A tyrosine at the end of a helix, with an arginine and a leucine in the loop just beyond it, marked one side of the nanobody's site on the bacterial ribonuclease VapC. Every structure and change in binding described here was computed, and none was measured.

Target sequence: MSTVLLDTNIVSYLFKRDTRADIYAEHLRNRELAIAVMTVAELFQWAAVRRWGEARIARLEQHLEHYTALPVDIDTCRQWATVRASRSDVGLPISPQDAWIAATALRYRLPLVTHNPDDFQQIPGLTVITEA

Starting nanobody: QVQLVETGGGLVQAGGSLRLSCAASGNISSISLMGWFRQAPGKQRELVAAIFRSGTTNYADSVKGRFTISRDNTKGSVYLQMNSLKPEDTAVYYCAAHSPRNIFRGWAYWGRGTQVTVSS

Predicted complex (target, then binder):
Amino acid sequence: MSTVLLDTNIVSYLFKRDTRADIYAEHLRNRELAIAVMTVAELFQWAAVRRWGEARIARLEQHLEHYTALPVDIDTCRQWATVRASRSDVGLPISPQDAWIAATALRYRLPLVTHNPDDFQQIPGLTVITEA
Amino acid sequence: QVQLVETGGGLVQAGGSLRLSCAASGNISSISLMGWFRQAPGKQRELVAAIFRSGTTNYADSVKGRFTISRDNTKGSVYLQMNSLKPEDTAVYYCAAHSPRNIFRGWAYWGRGTQVTVSS
């Protein structure tokens, strides 16, 4: 059994029971599922933008109990800075949000499962798992 | 809920070794991530080592190569083997566990701590 970090879109597919979640089943089966704190923030932002009621927010909170939300420490911040600088050096700037996800994966040495692999291209040391 | 109890702290000469143990009890089957933190007087508490249920480990740079975290999922125990100890490792060491149910807290369960003192 191993641990993987999930990008925000993968978590949203699982929460919505989107059929795209099915193509990732073998990558997630029998594994511990981790997420970045930034993914938690993005999912609550999604709920806020869509003006979800209390019941639907409670469902999201319950769903998030399936994942380990990994803490941010100073070493995570150093990874974030390196990721952003290295992507800027090759002319492919990465969003601050995606940089937090990549930095978390690097800090804890986890492969990242994502449906948007282009967002995470050319990040040294990052293993990306995708069915995109 | 989960209770965590540390043992194994003490006084040791620089260059020596200690092994810390943390016994977890209660609803332990749901806990994925466990770890050891330390806090020296007047300093912020810092993560020293973490271990997933899967056995994947992570270490602070300051202890990499000297400390080893391990876990017995059947017993709910986590251990920290500390070798080549330095006076800078002097701190209260806390066992902690991450809780998925309280995502705002991250590390929701904490032991009382055990003192480690490294004399020169």

Residues are numbered sequentially along each chain, not by an antibody scheme. At the start, the binder's CDR2 lay against that tyrosine, Tyr108, and reached the target's N-terminus and the strand residue Glu32. CDR1 touched the target's Thr68, while CDR3 ran from Leu64 to Pro71. Each trial edited the best design so far, called the parent.

The first trial, p.Arg105Trp in CDR3, increased predicted affinity and was carried forward. The arginine had made no stable contact, and the tryptophan only grazed the target's Pro71. Elsewhere, the binder's Phe52 gained packing on target Glu32 and its Thr56 a hydrogen bond to the backbone of target Thr3, while its Arg53 lost a salt bridge to Glu32. The benefit may have come from a resettled interface, since the new ring's own contact explained little.

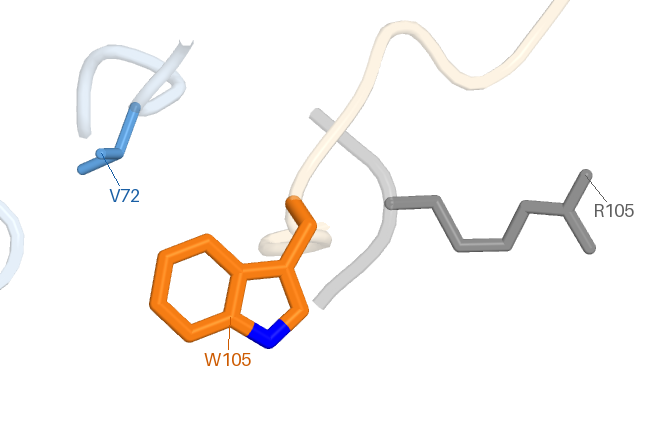
The p.Arg105Trp edit near target Val72, with the old binder laid onto the new pose; close-ups show the old side chain gray, the new one orange and target residues blue. Only one of the repeated predictions is pictured each time, with dashes for its possible hydrogen bonds; the text counts only contacts that most of the models share.

With p.Arg53Ile in CDR2, predicted affinity decreased, and the parent was kept. Arg53 had hydrogen-bonded through its backbone to the target's Glu32, and the variant could not be placed with confidence. Isoleucine has the same backbone groups, so that bond did not explain the loss, though a positive charge may suit the acidic neighbor better.

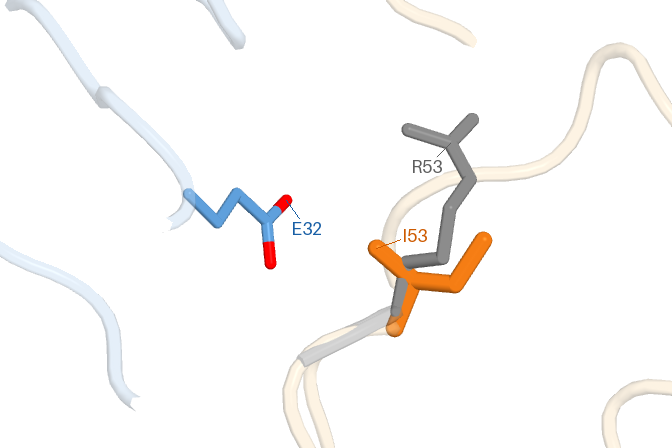
The p.Arg53Ile edit beside target Glu32.

Next, p.Asn58Ile in CDR2 left predicted affinity essentially unchanged and was not adopted. Both side chains rested against the target's Tyr108, so in this parent, swapping an amide for a hydrocarbon brought no new partner.

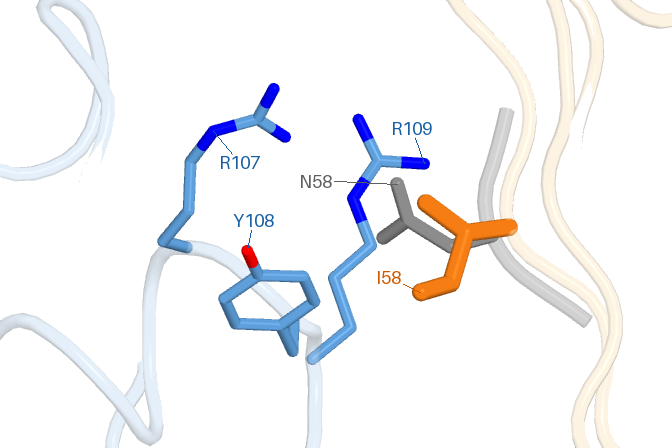
The p.Asn58Ile edit with target Arg107, Tyr108 and Arg109.

The CDR2 edit p.Phe52Leu was expected to reduce affinity sharply and was set aside. The phenyl ring had lain against the target's Thr3, Glu32, Leu70 and Leu110. Leucine is also hydrophobic but probably could not span that surface, although the variant's pose was too uncertain to confirm this.

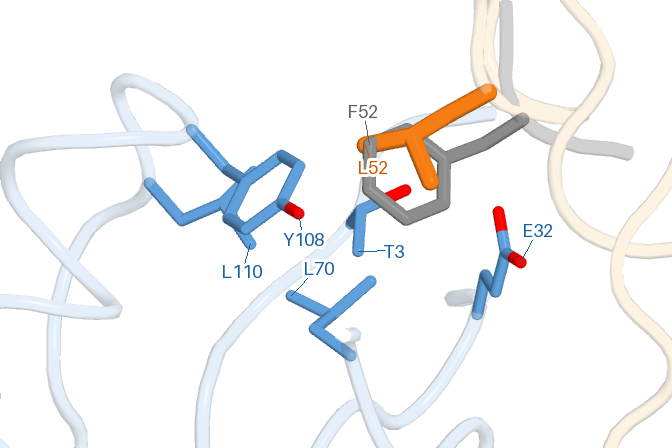
The p.Phe52Leu edit among target Thr3, Glu32, Leu70, Tyr108 and Leu110.

Predicted affinity decreased with p.Ser54Asn, also in CDR2, so the serine stayed. It had nestled against the target's Met1 and Ser2, hydrogen-bonded to Thr3, and bonded through its backbone to Glu32. No reliable pose emerged for asparagine, which can also form hydrogen bonds but may have been too large for this close fit.

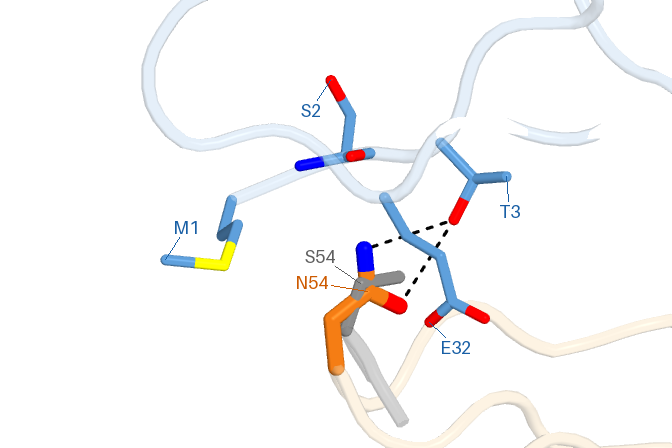
The p.Ser54Asn edit with target Met1, Ser2, Thr3 and Glu32.

Further along CDR2, p.Thr56His was expected to enhance affinity and gave a new parent. Threonine had packed against and hydrogen-bonded to the target's Thr3. Histidine instead bonded to the backbone of Tyr108 and Arg109 and leaned on Leu110, a combination suited to a longer side chain that is both flat and polar. The binder's Phe52 gained contact with Tyr108 as Asn58 lost it, and its Tyr59 gave up a backbone hydrogen bond to Arg109.

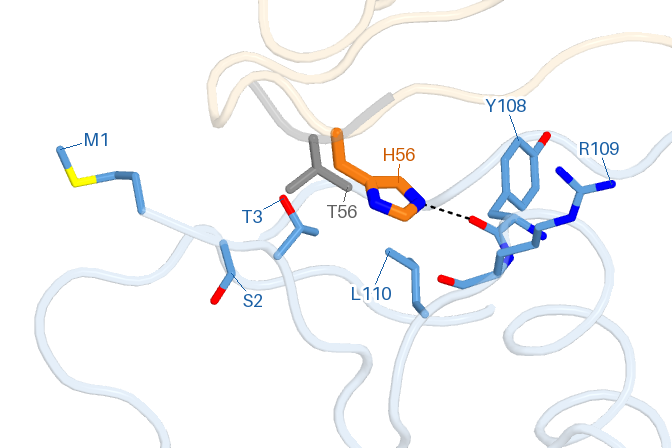
The p.Thr56His edit with target Met1 to Thr3 and Tyr108 to Leu110.

On this parent, p.Ser54Pro caused a large decrease in predicted affinity and was discarded. The serine had still held the target's N-terminus and Glu32, whereas the proline variant had no dependable pose. Proline lacks both a hydroxyl and a backbone NH, and it constrains the loop. Together with the asparagine result, this suggested a need for serine's small size and particular bonding geometry.

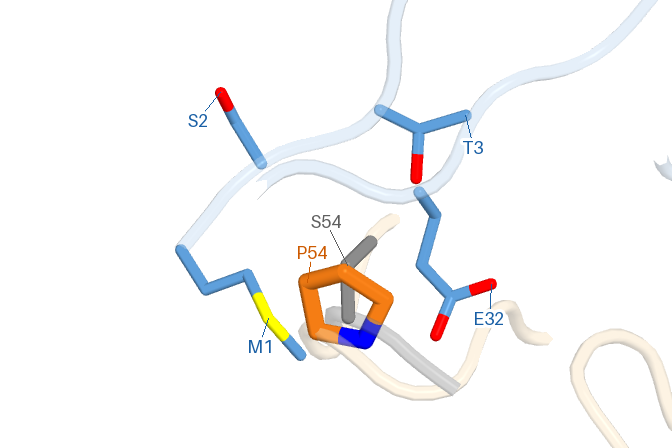
The p.Ser54Pro edit with target Met1, Ser2, Thr3 and Glu32.

In CDR3, p.Trp107Ala was expected to reduce affinity and was not retained. The indole had covered the target's Pro71, a favorable partner for an aromatic face, while alanine made no lasting contact. The binder's Trp105 moved against Pro71 and its Ile103 reached target Val37 and Val72, but its Pro100 left target Glu65. The rearrangement apparently did not make up for the missing ring.

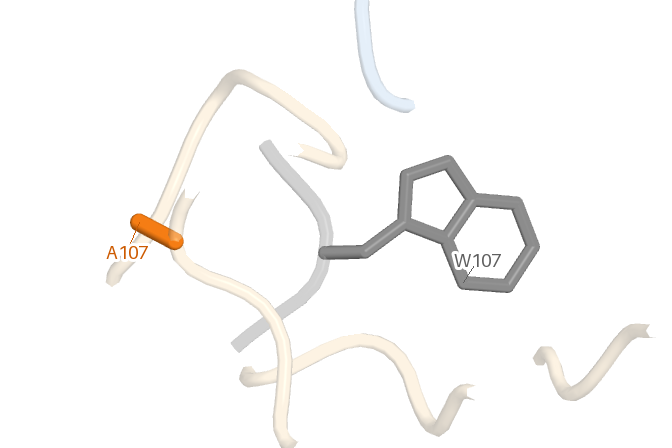
The p.Trp107Ala edit, with the old binder laid onto the new pose and no target residue close enough to draw.

The edit p.Asn58Ser decreased predicted affinity, leaving the parent in place. Asn58 by now hydrogen-bonded to the target's Arg107, including its backbone. Serine kept those bonds and added packing on Tyr108, so the local contacts did not account for the outcome. Farther away, the binder's Pro100 again lost touch with target Glu65.

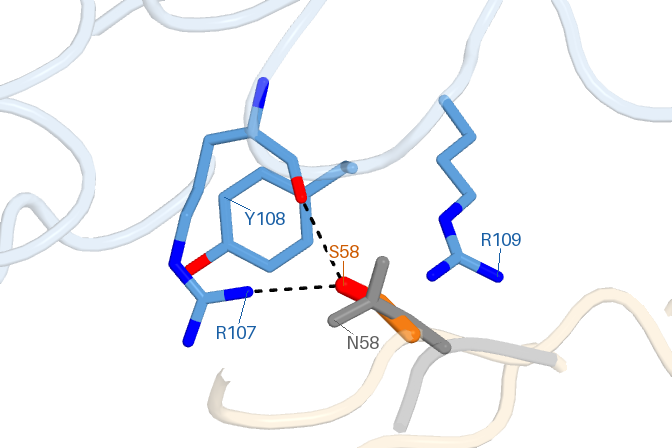
The p.Asn58Ser edit with target Arg107, Tyr108 and Arg109.

In CDR1, p.Ser32Ile decreased predicted affinity steeply and was dropped. Serine had sat against the target's Thr68, but isoleucine pressed on the target's Glu32. That glutamate lost its packing with the binder's Phe52 and its hydrogen bonds to the backbones of Arg53 and Ser54, despite regaining the Arg53 salt bridge. The branched side chain seemed to have displaced a central partner of CDR2.

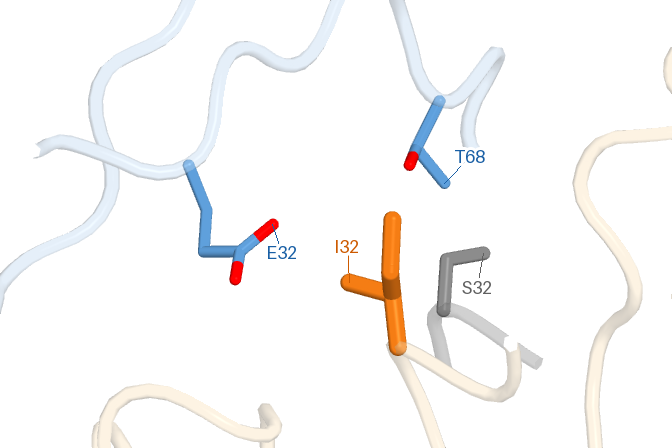
The binder's p.Ser32Ile edit with target Glu32 and Thr68.

Tried on the parent carrying His56, p.Phe52Leu was expected to reduce affinity and was again left out. This time a pose was available: leucine kept contact with the target's Thr3 and Glu32 but lost Leu70 and Tyr108. This supported the idea that the ring bridged the strands and the hydrophobic patch beside them.

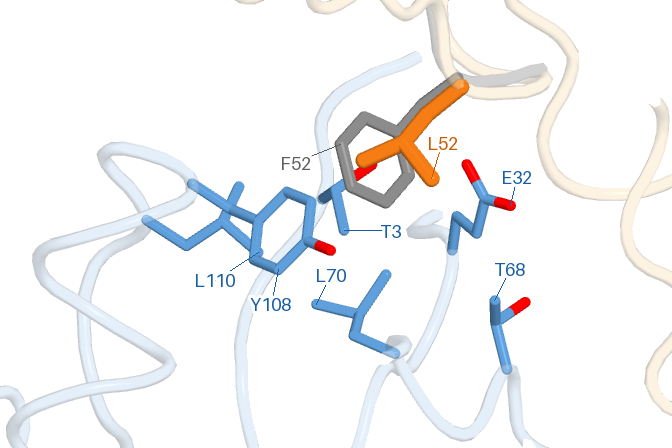
The p.Phe52Leu edit with target Thr3, Glu32, Thr68, Leu70, Tyr108 and Leu110.

With p.Phe52Trp, predicted affinity decreased greatly, and phenylalanine remained. Its contacts with the target's Thr3, Glu32, Leu70 and Tyr108 gave way to an uncertain pose. The indole was plausibly too large where leucine had been too small, so aromatic character alone did not seem sufficient.

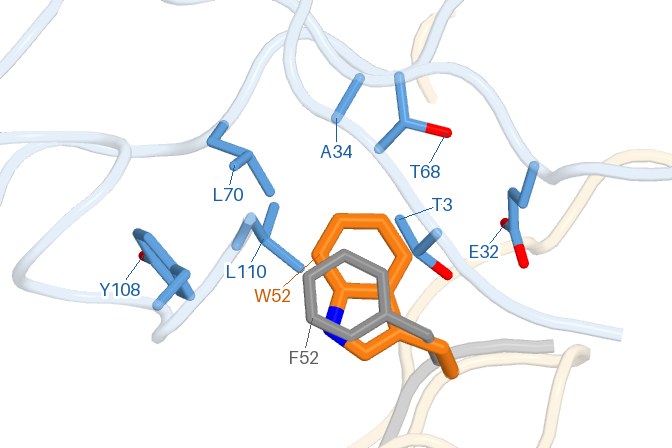
The p.Phe52Trp edit with target Thr3, Glu32, Ala34, Thr68, Leu70, Tyr108 and Leu110.

The CDR3 edit p.His98Lys increased predicted affinity and joined the parent. Histidine had hydrogen-bonded to the backbone of the target's Ala69 and touched Pro71. Lysine gave up the bond and packed on both residues, while the binder's Arg101 gained packing on target Glu65. Lysine formed no salt bridge, so its flexible hydrocarbon stretch may have mattered more than its charge.

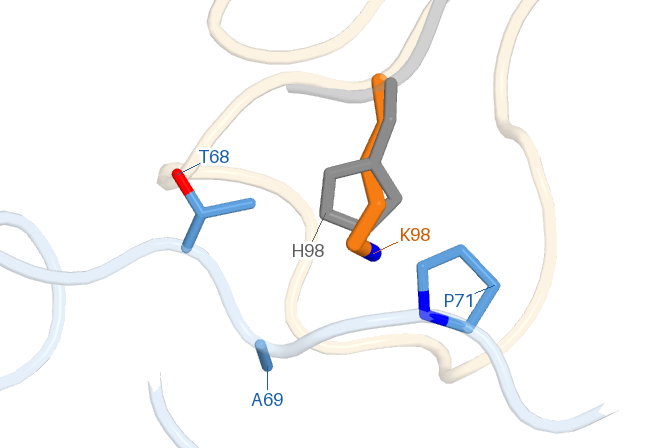
The p.His98Lys edit with target Thr68, Ala69 and Pro71.

Applied to this parent, p.Asn58Ile was expected to enhance affinity and was kept. Isoleucine traded asparagine's hydrogen bonds to the target's Arg107 for packing on Tyr108 and Arg109, and the binder's Arg101 lost its salt bridge to target Glu65. The same edit had been neutral earlier, when it reached only Tyr108. The neighboring His56 may have positioned it to cover more surface than serine could, though Lys98 had also arrived in between.

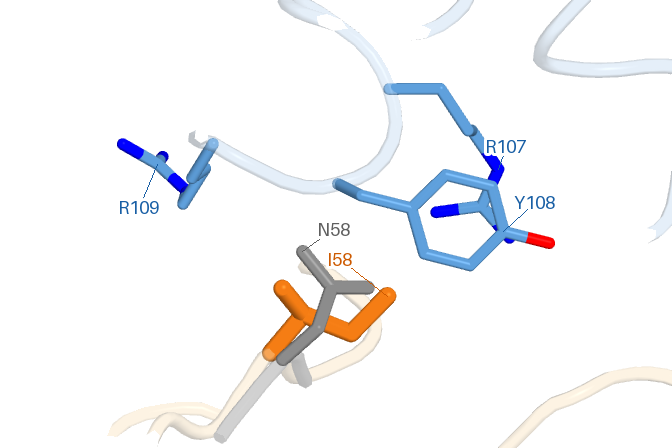
The p.Asn58Ile edit with target Arg107, Tyr108 and Arg109.

Predicted affinity decreased with p.Pro100Trp in CDR3, which was not taken up. Tryptophan lay on the target's Glu65 just as proline had, and the binder's Phe52 gained target Leu110. However, the binder's Leu33 came off Pro71, Arg101 came off Glu65, and Trp105 lost its backbone hydrogen bond with Val72. Replacing a compact, rigid residue with a bulky one probably shifted the loop.

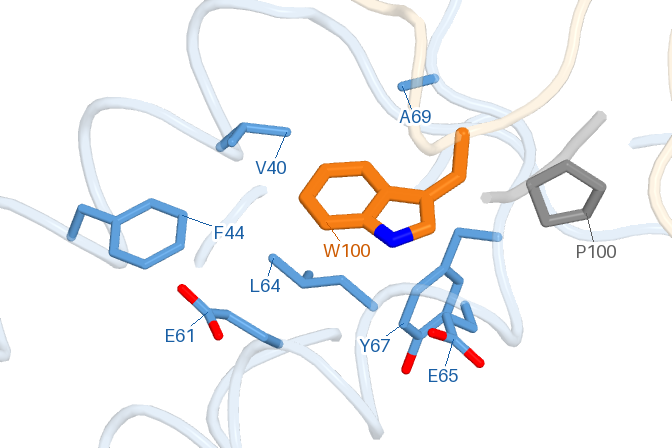
The p.Pro100Trp edit with nearby target residues, including Leu64, Glu65, Tyr67 and Ala69.

The best design combined p.Thr56His, p.Asn58Ile, p.His98Lys and p.Arg105Trp. It had a confidently modelled interface and was expected to bind far more strongly than the starting nanobody. In it, Trp105 packed on the target's Val37 and paired backbone to backbone with Val72.

Final nanobody: QVQLVETGGGLVQAGGSLRLSCAASGNISSISLMGWFRQAPGKQRELVAAIFRSGHTIYADSVKGRFTISRDNTKGSVYLQMNSLKPEDTAVYYCAAKSPRNIFWGWAYWGRGTQVTVSS

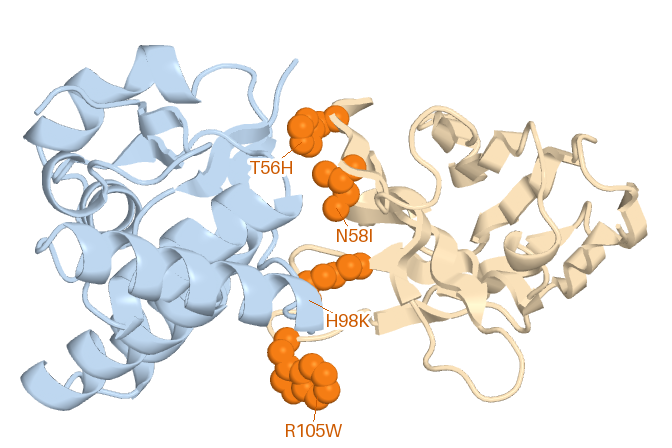
The final complex, with the target pale blue, the binder pale orange and the side chains that differ from the start as orange spheres.

For this target, the predictions favored a closely fitted CDR2. Phenylalanine at binder position 52 spanned the target's Thr3, Glu32, Leu70 and Tyr108. Small serines at binder positions 32 and 54, with arginine at 53, accommodated the hydrogen bonds around target Glu32. The target's Tyr108 to Leu110 stretch suited a polar ring at 56 and, in the later parent, a branched hydrophobic side chain at 58. In CDR3, the preferred residues were lysine at 98 and tryptophan at 107 against target Pro71, tryptophan at 105 near Val37, and proline at 100 beside Glu65.

The predictions disfavored resizing the binder's Phe52, adding bulk at 32 or 100, replacing Ser54, putting isoleucine at 53 or serine at 58, and removing the ring at 107. Salt bridges were a poor guide, as predicted affinity twice increased while one was lost. Good packing with intact backbone hydrogen bonds appeared to count for more.